# Nanobody mutations against a Lactobacillales ferredoxin

The target is ferredoxin from Lactobacillales: MLCKIIPNKCIACGLCQIKAPNIFDYHDNGIVLFAKTAEEAITIPDDVPEDILEAYKACPTRAIILEK

The starting nanobody, numbered sequentially along its chain: QVQLVETGGGLVQPGGSLRLSCTASGFTSDAYYMRWVRQAPGKGLEWLSGIFVRDGIITYADSVKGRFTISRDNAKNTLYLQMNSLQPDDTAVYFCAAFDFYEYDYGYYNDVKAYWGQGTQVTVSS

Backbone model:
């Protein structure tokens, strides 16, 4: 399964980093990053980790995408 | 029409404290997010803290955790930023900003409108 971020949709709220701090980080301006790569997508287990799922649910603008 | 007006900036000595206010008007729902950002001379925007108005969820940038406190007074539609232990590198123009958005049924609606205040200058100098 693929987890993607869409920085152009991000409102700089920091929620994803709080929900899944090992997965998400943010630029100085608060726009979302992945903590361990400069890419805009990472591979995750098909059984989505709860912290990633909570970050996905919390994003008010759907800047985090989960795809098969 | 949404308006945001910041007040409370000024000159303060290192180690001092200052409270910024941002009065909001014109929002038609409680589905919005307010935040503080700052811009130091010659630098880009730095996000500091935010609050989701409906559920009161608060977030802080790591750089200001423990020194800055965001709060709001719902009756006055006023957002506050309490800043303690101020140092010269906190010198910046501080902006209040808001995003008005809707929760779309089982998914979040992506069509958001950003609103900005005029900014208030904070200068930390001896």
């Amino acid at each position: 399964m693929l987890c993607k971020i869409i920085p152009n949709k991000c409102i700089a709220c920091g929620l994803c980093q709080i929900k899944a701090p090992n997965i998400f980080d943010y630029h100085d301006n608060g726009i979302v990053l992945f903590a361990k790569t400069a890419e805009e997508a990472i591979t995750i287990p098909d059984d989505v980790p709860e912290d990633i799922l909570e970050a996905y649910k919390a994003c008010p603008t759907r800047a985090i995408i989960l795809e098969k | 029409q949404v308006q945001l007006v910041e007040t409370g900036g000024g000159l303060v000595q290192p180690g001092g404290s200052l409270r910024l206010s941002c009065t909001a008007s014109g929002f038609t729902s409680d589905a919005y997010y307010m935040r503080w950002v700052r811009q130091a001379p010659g630098k880009g925007l730095e996000w500091l803290s935010g609050i989701f108005v409906r559920d009161g969820i608060i977030t802080y940038a790591d750089s200001v955790k423990g020194r800055f406190t965001i709060s709001r007074d719902n009756a006055k539609n006023t957002l506050y930023l309490q800043m303690n232990s101020l140092q010269p590198d906190d010198t910046a123009v501080y902006f209040c900003a808001a995003f008005d958005f809707y929760e779309y049924d089982y998914g979040y609606y992506n069509d958001v409108k950003a609103y900005w205040g005029q900014g208030t200058q904070v200068t930390v100098s001896s």

All structures and binding effects here are predicted by computation; none is measured in a laboratory.

1. Is Phe99Tyr + Tyr108His + Asn110Gly bad news for binding? Result: No, predicted binding is about the same, and the starting design remains the current lead. In the binder's CDR3 loop, Tyr99 rests against target Ile11 as phenylalanine does. His108 gives up tyrosine's contact with target Arg62, which therefore looks dispensable, and position 110 has no steady contact either way.

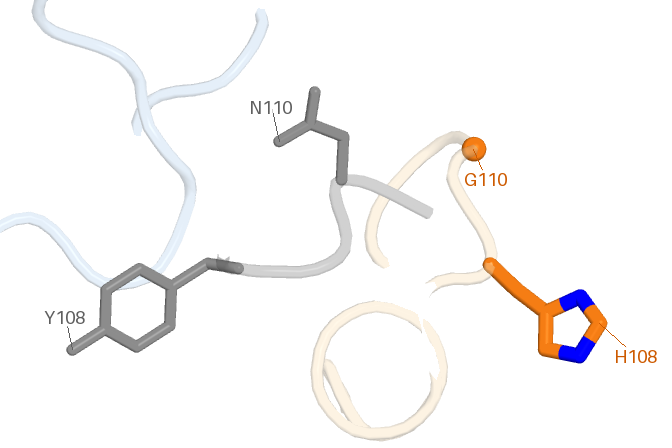
Tyr108His and Asn110Gly are overlaid, old side chains gray and new ones orange, with no target residue (blue elsewhere) close enough to draw. Only one of the repeated predictions is pictured each time, with dashes for its possible hydrogen bonds; the discussion ignores those that don't recur across predictions.

2. Suppose Arg35Leu + Phe52Tyr + Tyr109Trp were present. Would this be a poorer binder? Result: Yes, a far poorer one is predicted, with no reliable placement on the target. In the current lead, Arg35 hydrogen-bonds to the backbone of target Ile11, which leucine's side chain cannot do. Binder Phe52 meets target Cys13, Leu15 and Pro60, a nonpolar patch that may not suit an added hydroxyl.

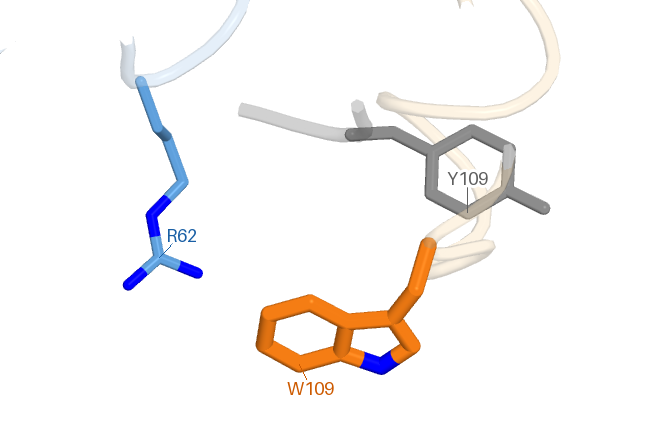
Tyr109Trp is overlaid beside target Arg62.

3. Does Asp105Tyr + Val112Ala + Lys113Ser hurt binding? Result: Yes, predicted binding falls sharply, and the bound arrangement becomes uncertain. Of the original residues, only Val112 touches the target steadily, at Thr61. Alanine may be too short to fill that space, although the two lost charges could also alter CDR3.

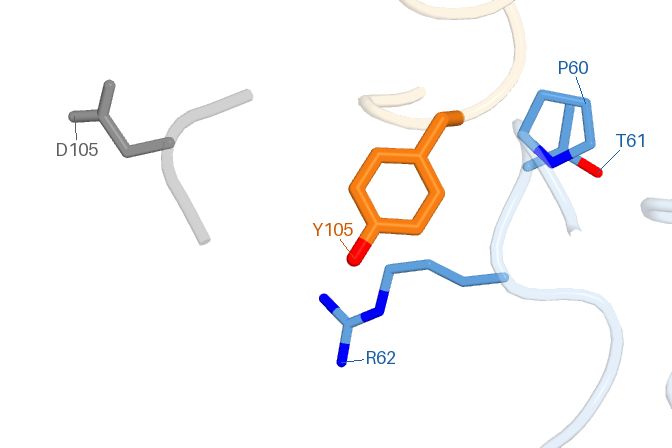
Asp105Tyr is overlaid near target Pro60, Thr61 and Arg62.

4. If we introduce Tyr33Met + Phe52Tyr + Tyr108Thr, does binding go down? Result: Yes, it is predicted to drop steeply, leaving no convincing complex. The current lead's Tyr33, in CDR1, covers target Ile11, Ala12 and Cys13 and hydrogen-bonds to the Ala12 backbone. Methionine offers neither ring nor hydroxyl, a plausible cause, but the other two mutations also change contacting residues.

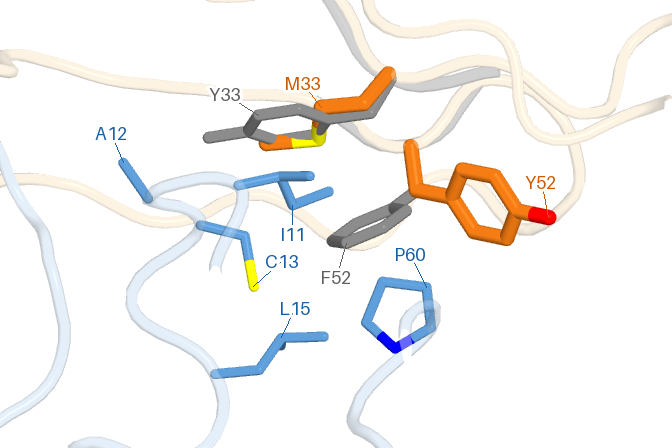
Tyr33Met and Phe52Tyr are overlaid near target Ile11, Ala12, Cys13, Leu15 and Pro60.

5. What would you expect Arg35Trp + Tyr108His + Asn110Asp to do to binding? Result: Probably weaken it greatly, with no settled position predicted for the binder. Since His108 is tolerated in trial 1, suspicion falls on its companions. Tryptophan puts a bulky ring where Arg35 bonds to target Ile11, and Asp110 adds a negative charge to CDR3.

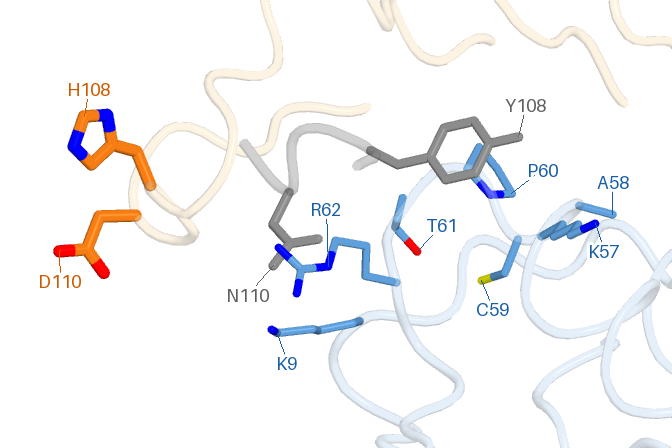
Tyr108His and Asn110Asp are overlaid near target Lys9 and Lys57 through Arg62.

6. Is Thr59Phe + Phe101Arg + Val112His bad news for binding? Result: Yes, predicted binding suffers badly, and no dependable complex emerges. The current lead's Thr59, in CDR2, hydrogen-bonds to the backbone of target Cys13 and nestles against Cys13, Leu15 and Ile18, where phenylalanine may be too large. Arg101 also puts a charge where Phe101 meets nonpolar target Ile11 and Pro60.

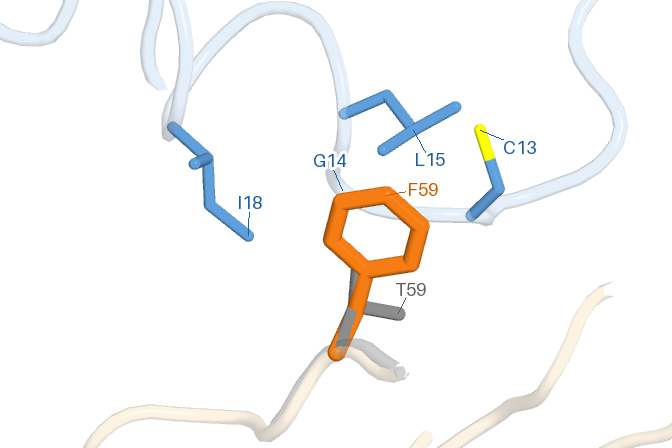
Thr59Phe is overlaid beside target Cys13, Gly14, Leu15 and Ile18.

7. Suppose the binder carried Thr59Ile + Phe101Trp + Asn110Tyr. Would it bind less well? Result: Yes, much less well in the prediction, which cannot place it with confidence. Isoleucine lacks the hydroxyl that bonds to target Cys13, and tryptophan enlarges the ring beside target Ile11 and Pro60. All three side chains grow, so crowding is a reasonable guess.

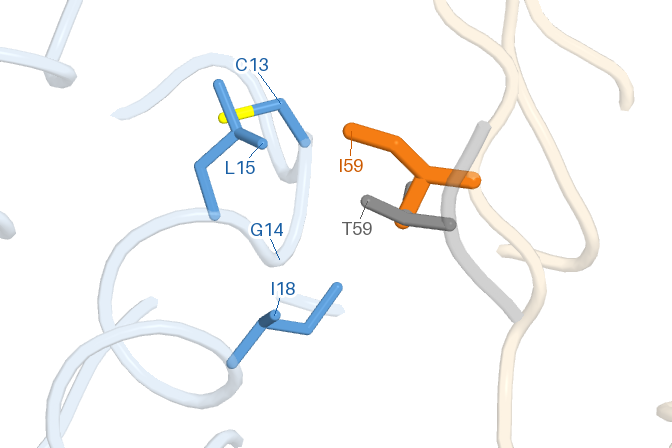
Thr59Ile appears with target Cys13, Gly14, Leu15 and Ile18.

8. Does Tyr33Thr + Phe52Pro + Phe101Tyr hurt binding? Result: Yes, the computed loss is large, and the binding geometry is unresolved. Two binder rings that flank target Cys13 disappear together, probably stripping away much of the packing. Proline may also distort CDR2, and any effect of the new hydroxyl at 101 is hidden among these changes.

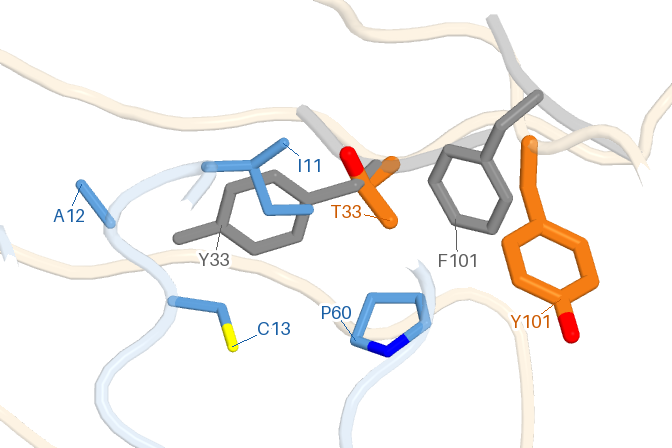
Tyr33Thr and Phe101Tyr are overlaid near target Ile11, Ala12, Cys13 and Pro60.

9. If we introduce Phe99His + Tyr102Pro + Lys113Tyr, does binding go down? Result: No, it is predicted to hold steady. His99 keeps the contact with target Ile11, suggesting that several kinds of ring serve there. Binder positions 102 and 113 have no steady partners before or after, and Tyr108 loses touch with target Arg62 at no evident cost.

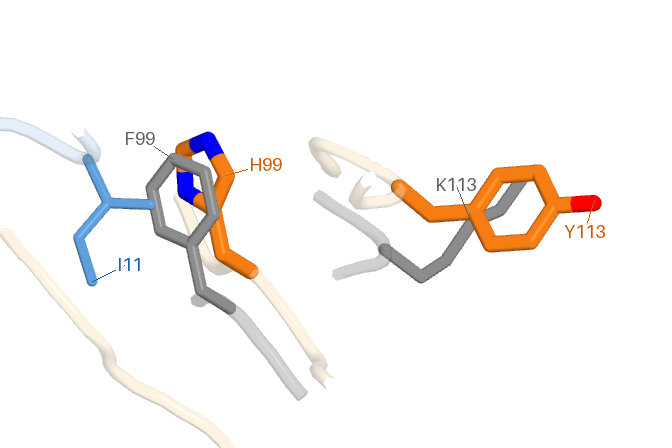
Phe99His and Lys113Tyr appear with target Ile11.

10. What, if anything, should Phe52Met + Tyr108Phe + Tyr109Trp do to binding? Result: Probably little, as the prediction is about level. Met52 retains target Cys13 and Pro60 but loses Leu15, so a flexible nonpolar chain seems an adequate substitute. Phe108 lets go of target Arg62, and Trp109 lacks tyrosine's faint contact with target Pro60 and Thr61.

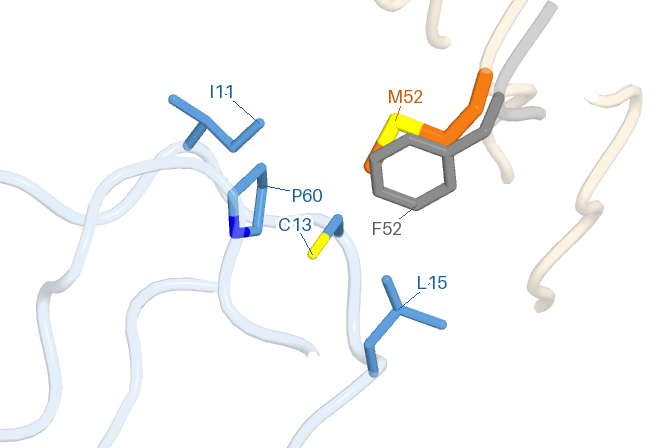
Phe52Met appears with target Ile11, Cys13, Leu15 and Pro60.

11. Is Phe99Tyr + Tyr108Phe + Asn110Tyr bad news for binding? Result: No, the predicted effect is neutral. Tyr99 and Phe108 preserve contact with target Ile11 and Arg62 respectively, while position 110 still finds no partner. Binder Arg35 loses its hydrogen bond to target Ile11, so that bond alone probably does not explain trials 2 and 5.

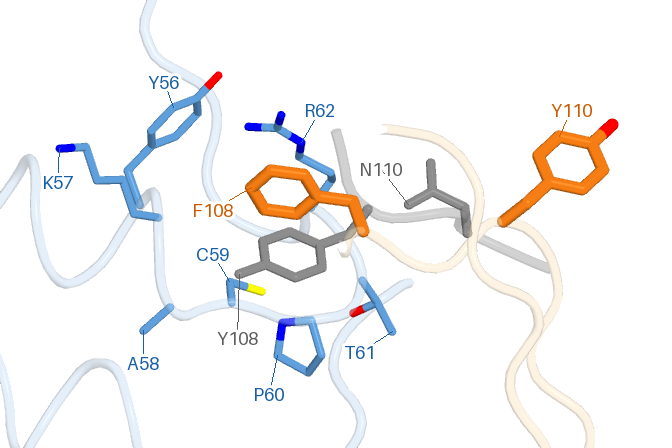
Tyr108Phe and Asn110Tyr appear with target Tyr56 through Arg62.

12. Suppose Thr59Val + Glu103Asp + Ala114Glu were present. Would this be a poorer binder? Result: No, a far better one is predicted, and it becomes the current lead. Val59 keeps target Cys13 and Leu15 but gives up threonine's hydrogen bond and its contact with target Ile18. A nonpolar side chain of similar size may suit this greasy patch. Positions 103 and 114 make no steady contact before or after, yet could contribute indirectly.

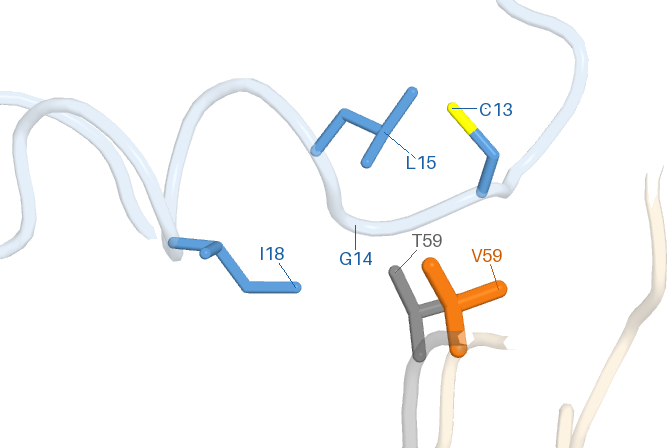
Thr59Val appears with target Cys13, Gly14, Leu15 and Ile18.

13. Does Tyr32Lys + Phe99Tyr + Asp100Glu hurt the current lead's binding? Result: No, it is predicted to help, and all three mutations join the current lead. Position 99 still leans on target Ile11, while 32 and 100 remain without steady contacts. These contacts do not explain the gain, and Phe99Tyr also appears in two earlier neutral trials.

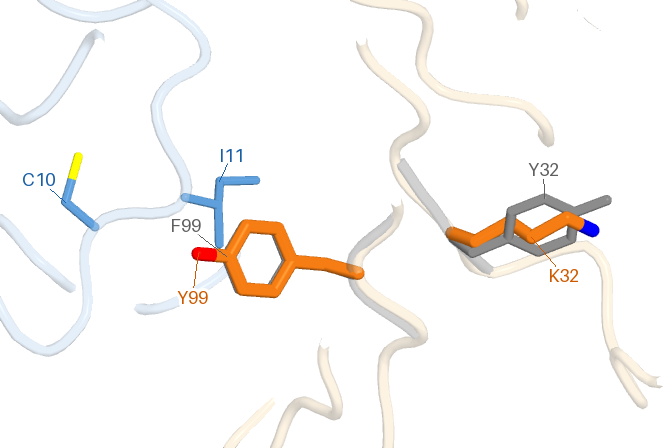
Phe99Tyr and Tyr32Lys appear with target Cys10 and Ile11.

14. If we introduce Tyr33Leu + Tyr108Gln + Tyr109Leu, does binding go down? Result: Yes, predicted binding drops heavily, with no trustworthy arrangement of the pair. Leucine cannot reproduce Tyr33's side-chain hydrogen bond to target Ala12. In the current lead, Tyr108 also meets target Arg62 and Tyr109 bonds backbone to backbone with target Pro60, so replacing both rings may unsettle this stretch of CDR3.

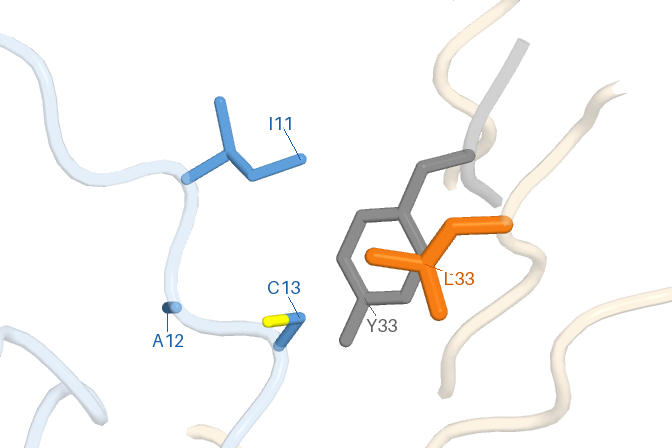
Tyr33Leu appears with target Ile11, Ala12 and Cys13.

15. What would you expect from Ile57Leu + Tyr99Asp + Tyr106Phe? Result: Much weaker binding is predicted, and the binder shifts on the target. Asp99 loses the contact with target Ile11 that phenylalanine, tyrosine and histidine all make, plausibly because a short, charged side chain suits that hydrocarbon poorly. The glancing contacts of binder Ile57 with target Leu15, and binder Tyr106 with target Arg62, also vanish.

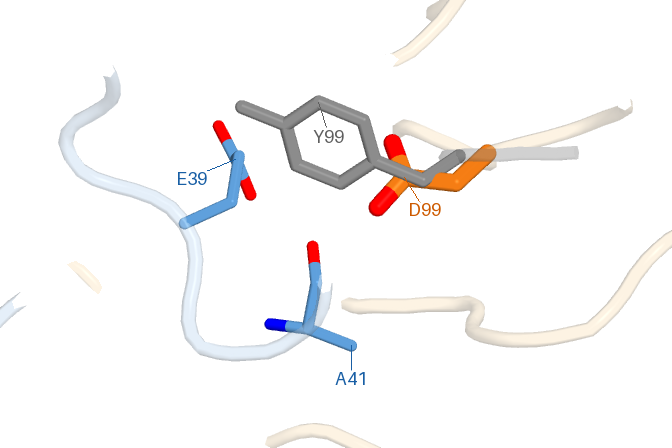
Tyr99Asp is overlaid near target Glu39 and Ala41.

16. Is Val59Thr + Tyr99Phe + Tyr102Pro bad news for binding? Result: Yes, predicted binding suffers greatly. Thr59 regains its hydrogen bond to target Cys13 and its contact with Ile18, Phe99 keeps target Ile11, and binder Trp47 loses target Gly14. These modest shifts hardly explain so large a loss. Pro102 has no steady contact and is tolerated in trial 9, though in a different setting.

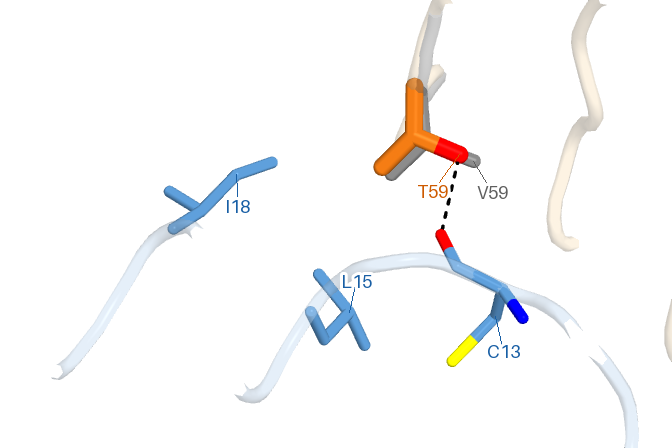
Val59Thr appears with target Cys13, Leu15 and Ile18.

17. Suppose the binder carried Val59Thr + Tyr99Phe + Tyr108His. Would it bind less well? Result: No, about as well in the prediction, and the current lead stays. Where Tyr108 touches only target Arg62, His108 also reaches Pro60 and hydrogen-bonds to the Cys59 backbone. Binder Phe101 gains target Pro60, and the backbone of binder Asp105 bonds to target Arg62. These additions may offset a cost of the two reversions, or Pro102 may be the real liability in trial 16.

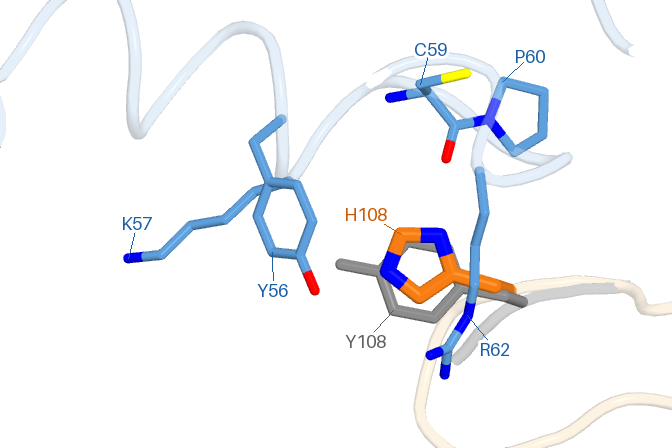
Tyr108His appears with target Tyr56, Lys57, Cys59, Pro60 and Arg62.

18. Does Lys32Pro + Arg54His + Tyr108His hurt binding? Result: Yes, severely, according to the prediction. His108 keeps target Arg62, adds Tyr56 and again bonds to Cys59. Binder Val59 trades target Cys13 for Gly14 and Ile18, and binder Phe52 loses target Ile11. Positions 32 and 54 have no steady contacts either way, but proline might distort the backbone beside binder Tyr33.

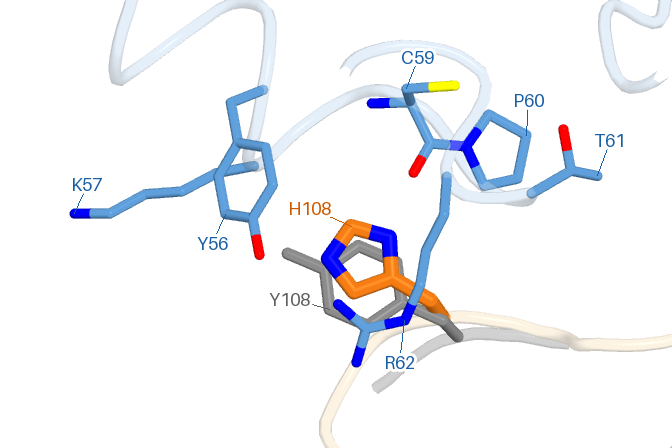
Tyr108His appears with target Tyr56, Lys57 and Cys59 through Arg62.

19. If we introduce Tyr33Leu + Arg35Phe + Tyr108Gln, does binding go down? Result: Yes, it is predicted to fall a long way, with no clear binding position. Leucine again removes the ring and hydroxyl facing target Ala12, and glutamine replaces the ring against target Arg62. Arg35 only grazes target Ile11 and Ala12 in the current lead, so any harm from phenylalanine may arise within the binder.

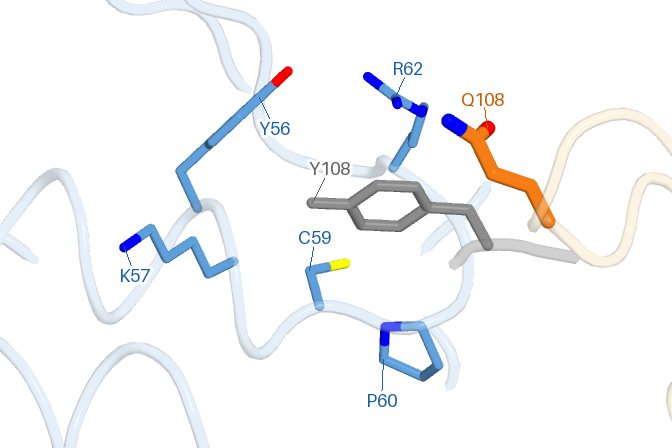
Tyr108Gln is overlaid near target Tyr56, Lys57, Cys59, Pro60 and Arg62.

The best design overall comes from trial 13. It carries Tyr32Lys + Thr59Val + Phe99Tyr + Asp100Glu + Glu103Asp + Ala114Glu and is predicted to bind far better than the start, through a confidently modelled interface.

Its sequence is: QVQLVETGGGLVQPGGSLRLSCTASGFTSDAKYMRWVRQAPGKGLEWLSGIFVRDGIIVYADSVKGRFTISRDNAKNTLYLQMNSLQPDDTAVYFCAAYEFYDYDYGYYNDVKEYWGQGTQVTVSS

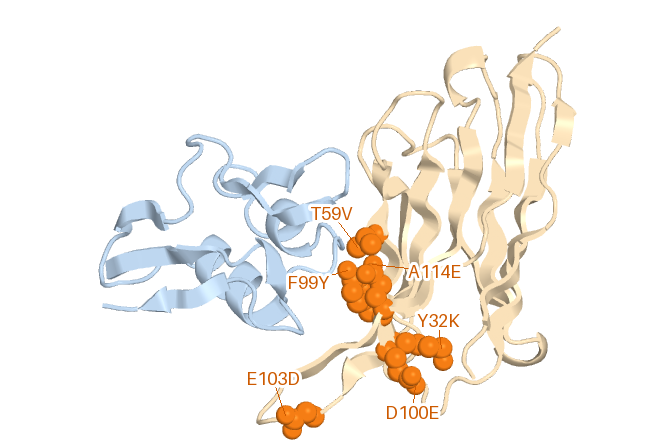
The whole final complex shows the target in pale blue, the binder in pale orange and the mutated side chains as orange spheres.

So what does this target want from a binder? The predictions favor aromatic and nonpolar side chains around its Ile11, Ala12, Cys13, Leu15 and Pro60. Binder Tyr33 and framework Trp47 both pack there and hydrogen-bond to the backbone of target Ala12. Trp47 also lies against target Gly14, Tyr26, Asn29 and Gly30, while the backbones of binder Trp47, Asp62 and Tyr109 bond to target Asp28, Tyr26 and Pro60 respectively.

Elsewhere on the binder, the predictions favor phenylalanine or methionine at 52, a ring at 99, phenylalanine at 101 and a small branched residue at 59, valine in the best design. Position 108, beside target Arg62, can accept tyrosine, phenylalanine or histidine. They disfavor variants that replace Tyr33, Arg35, Phe101 or Val112, enlarge residue 59, or put tyrosine or proline at 52, aspartate at 99 or proline at 32. Because the mutations come in groups, each of these preferences remains an inference.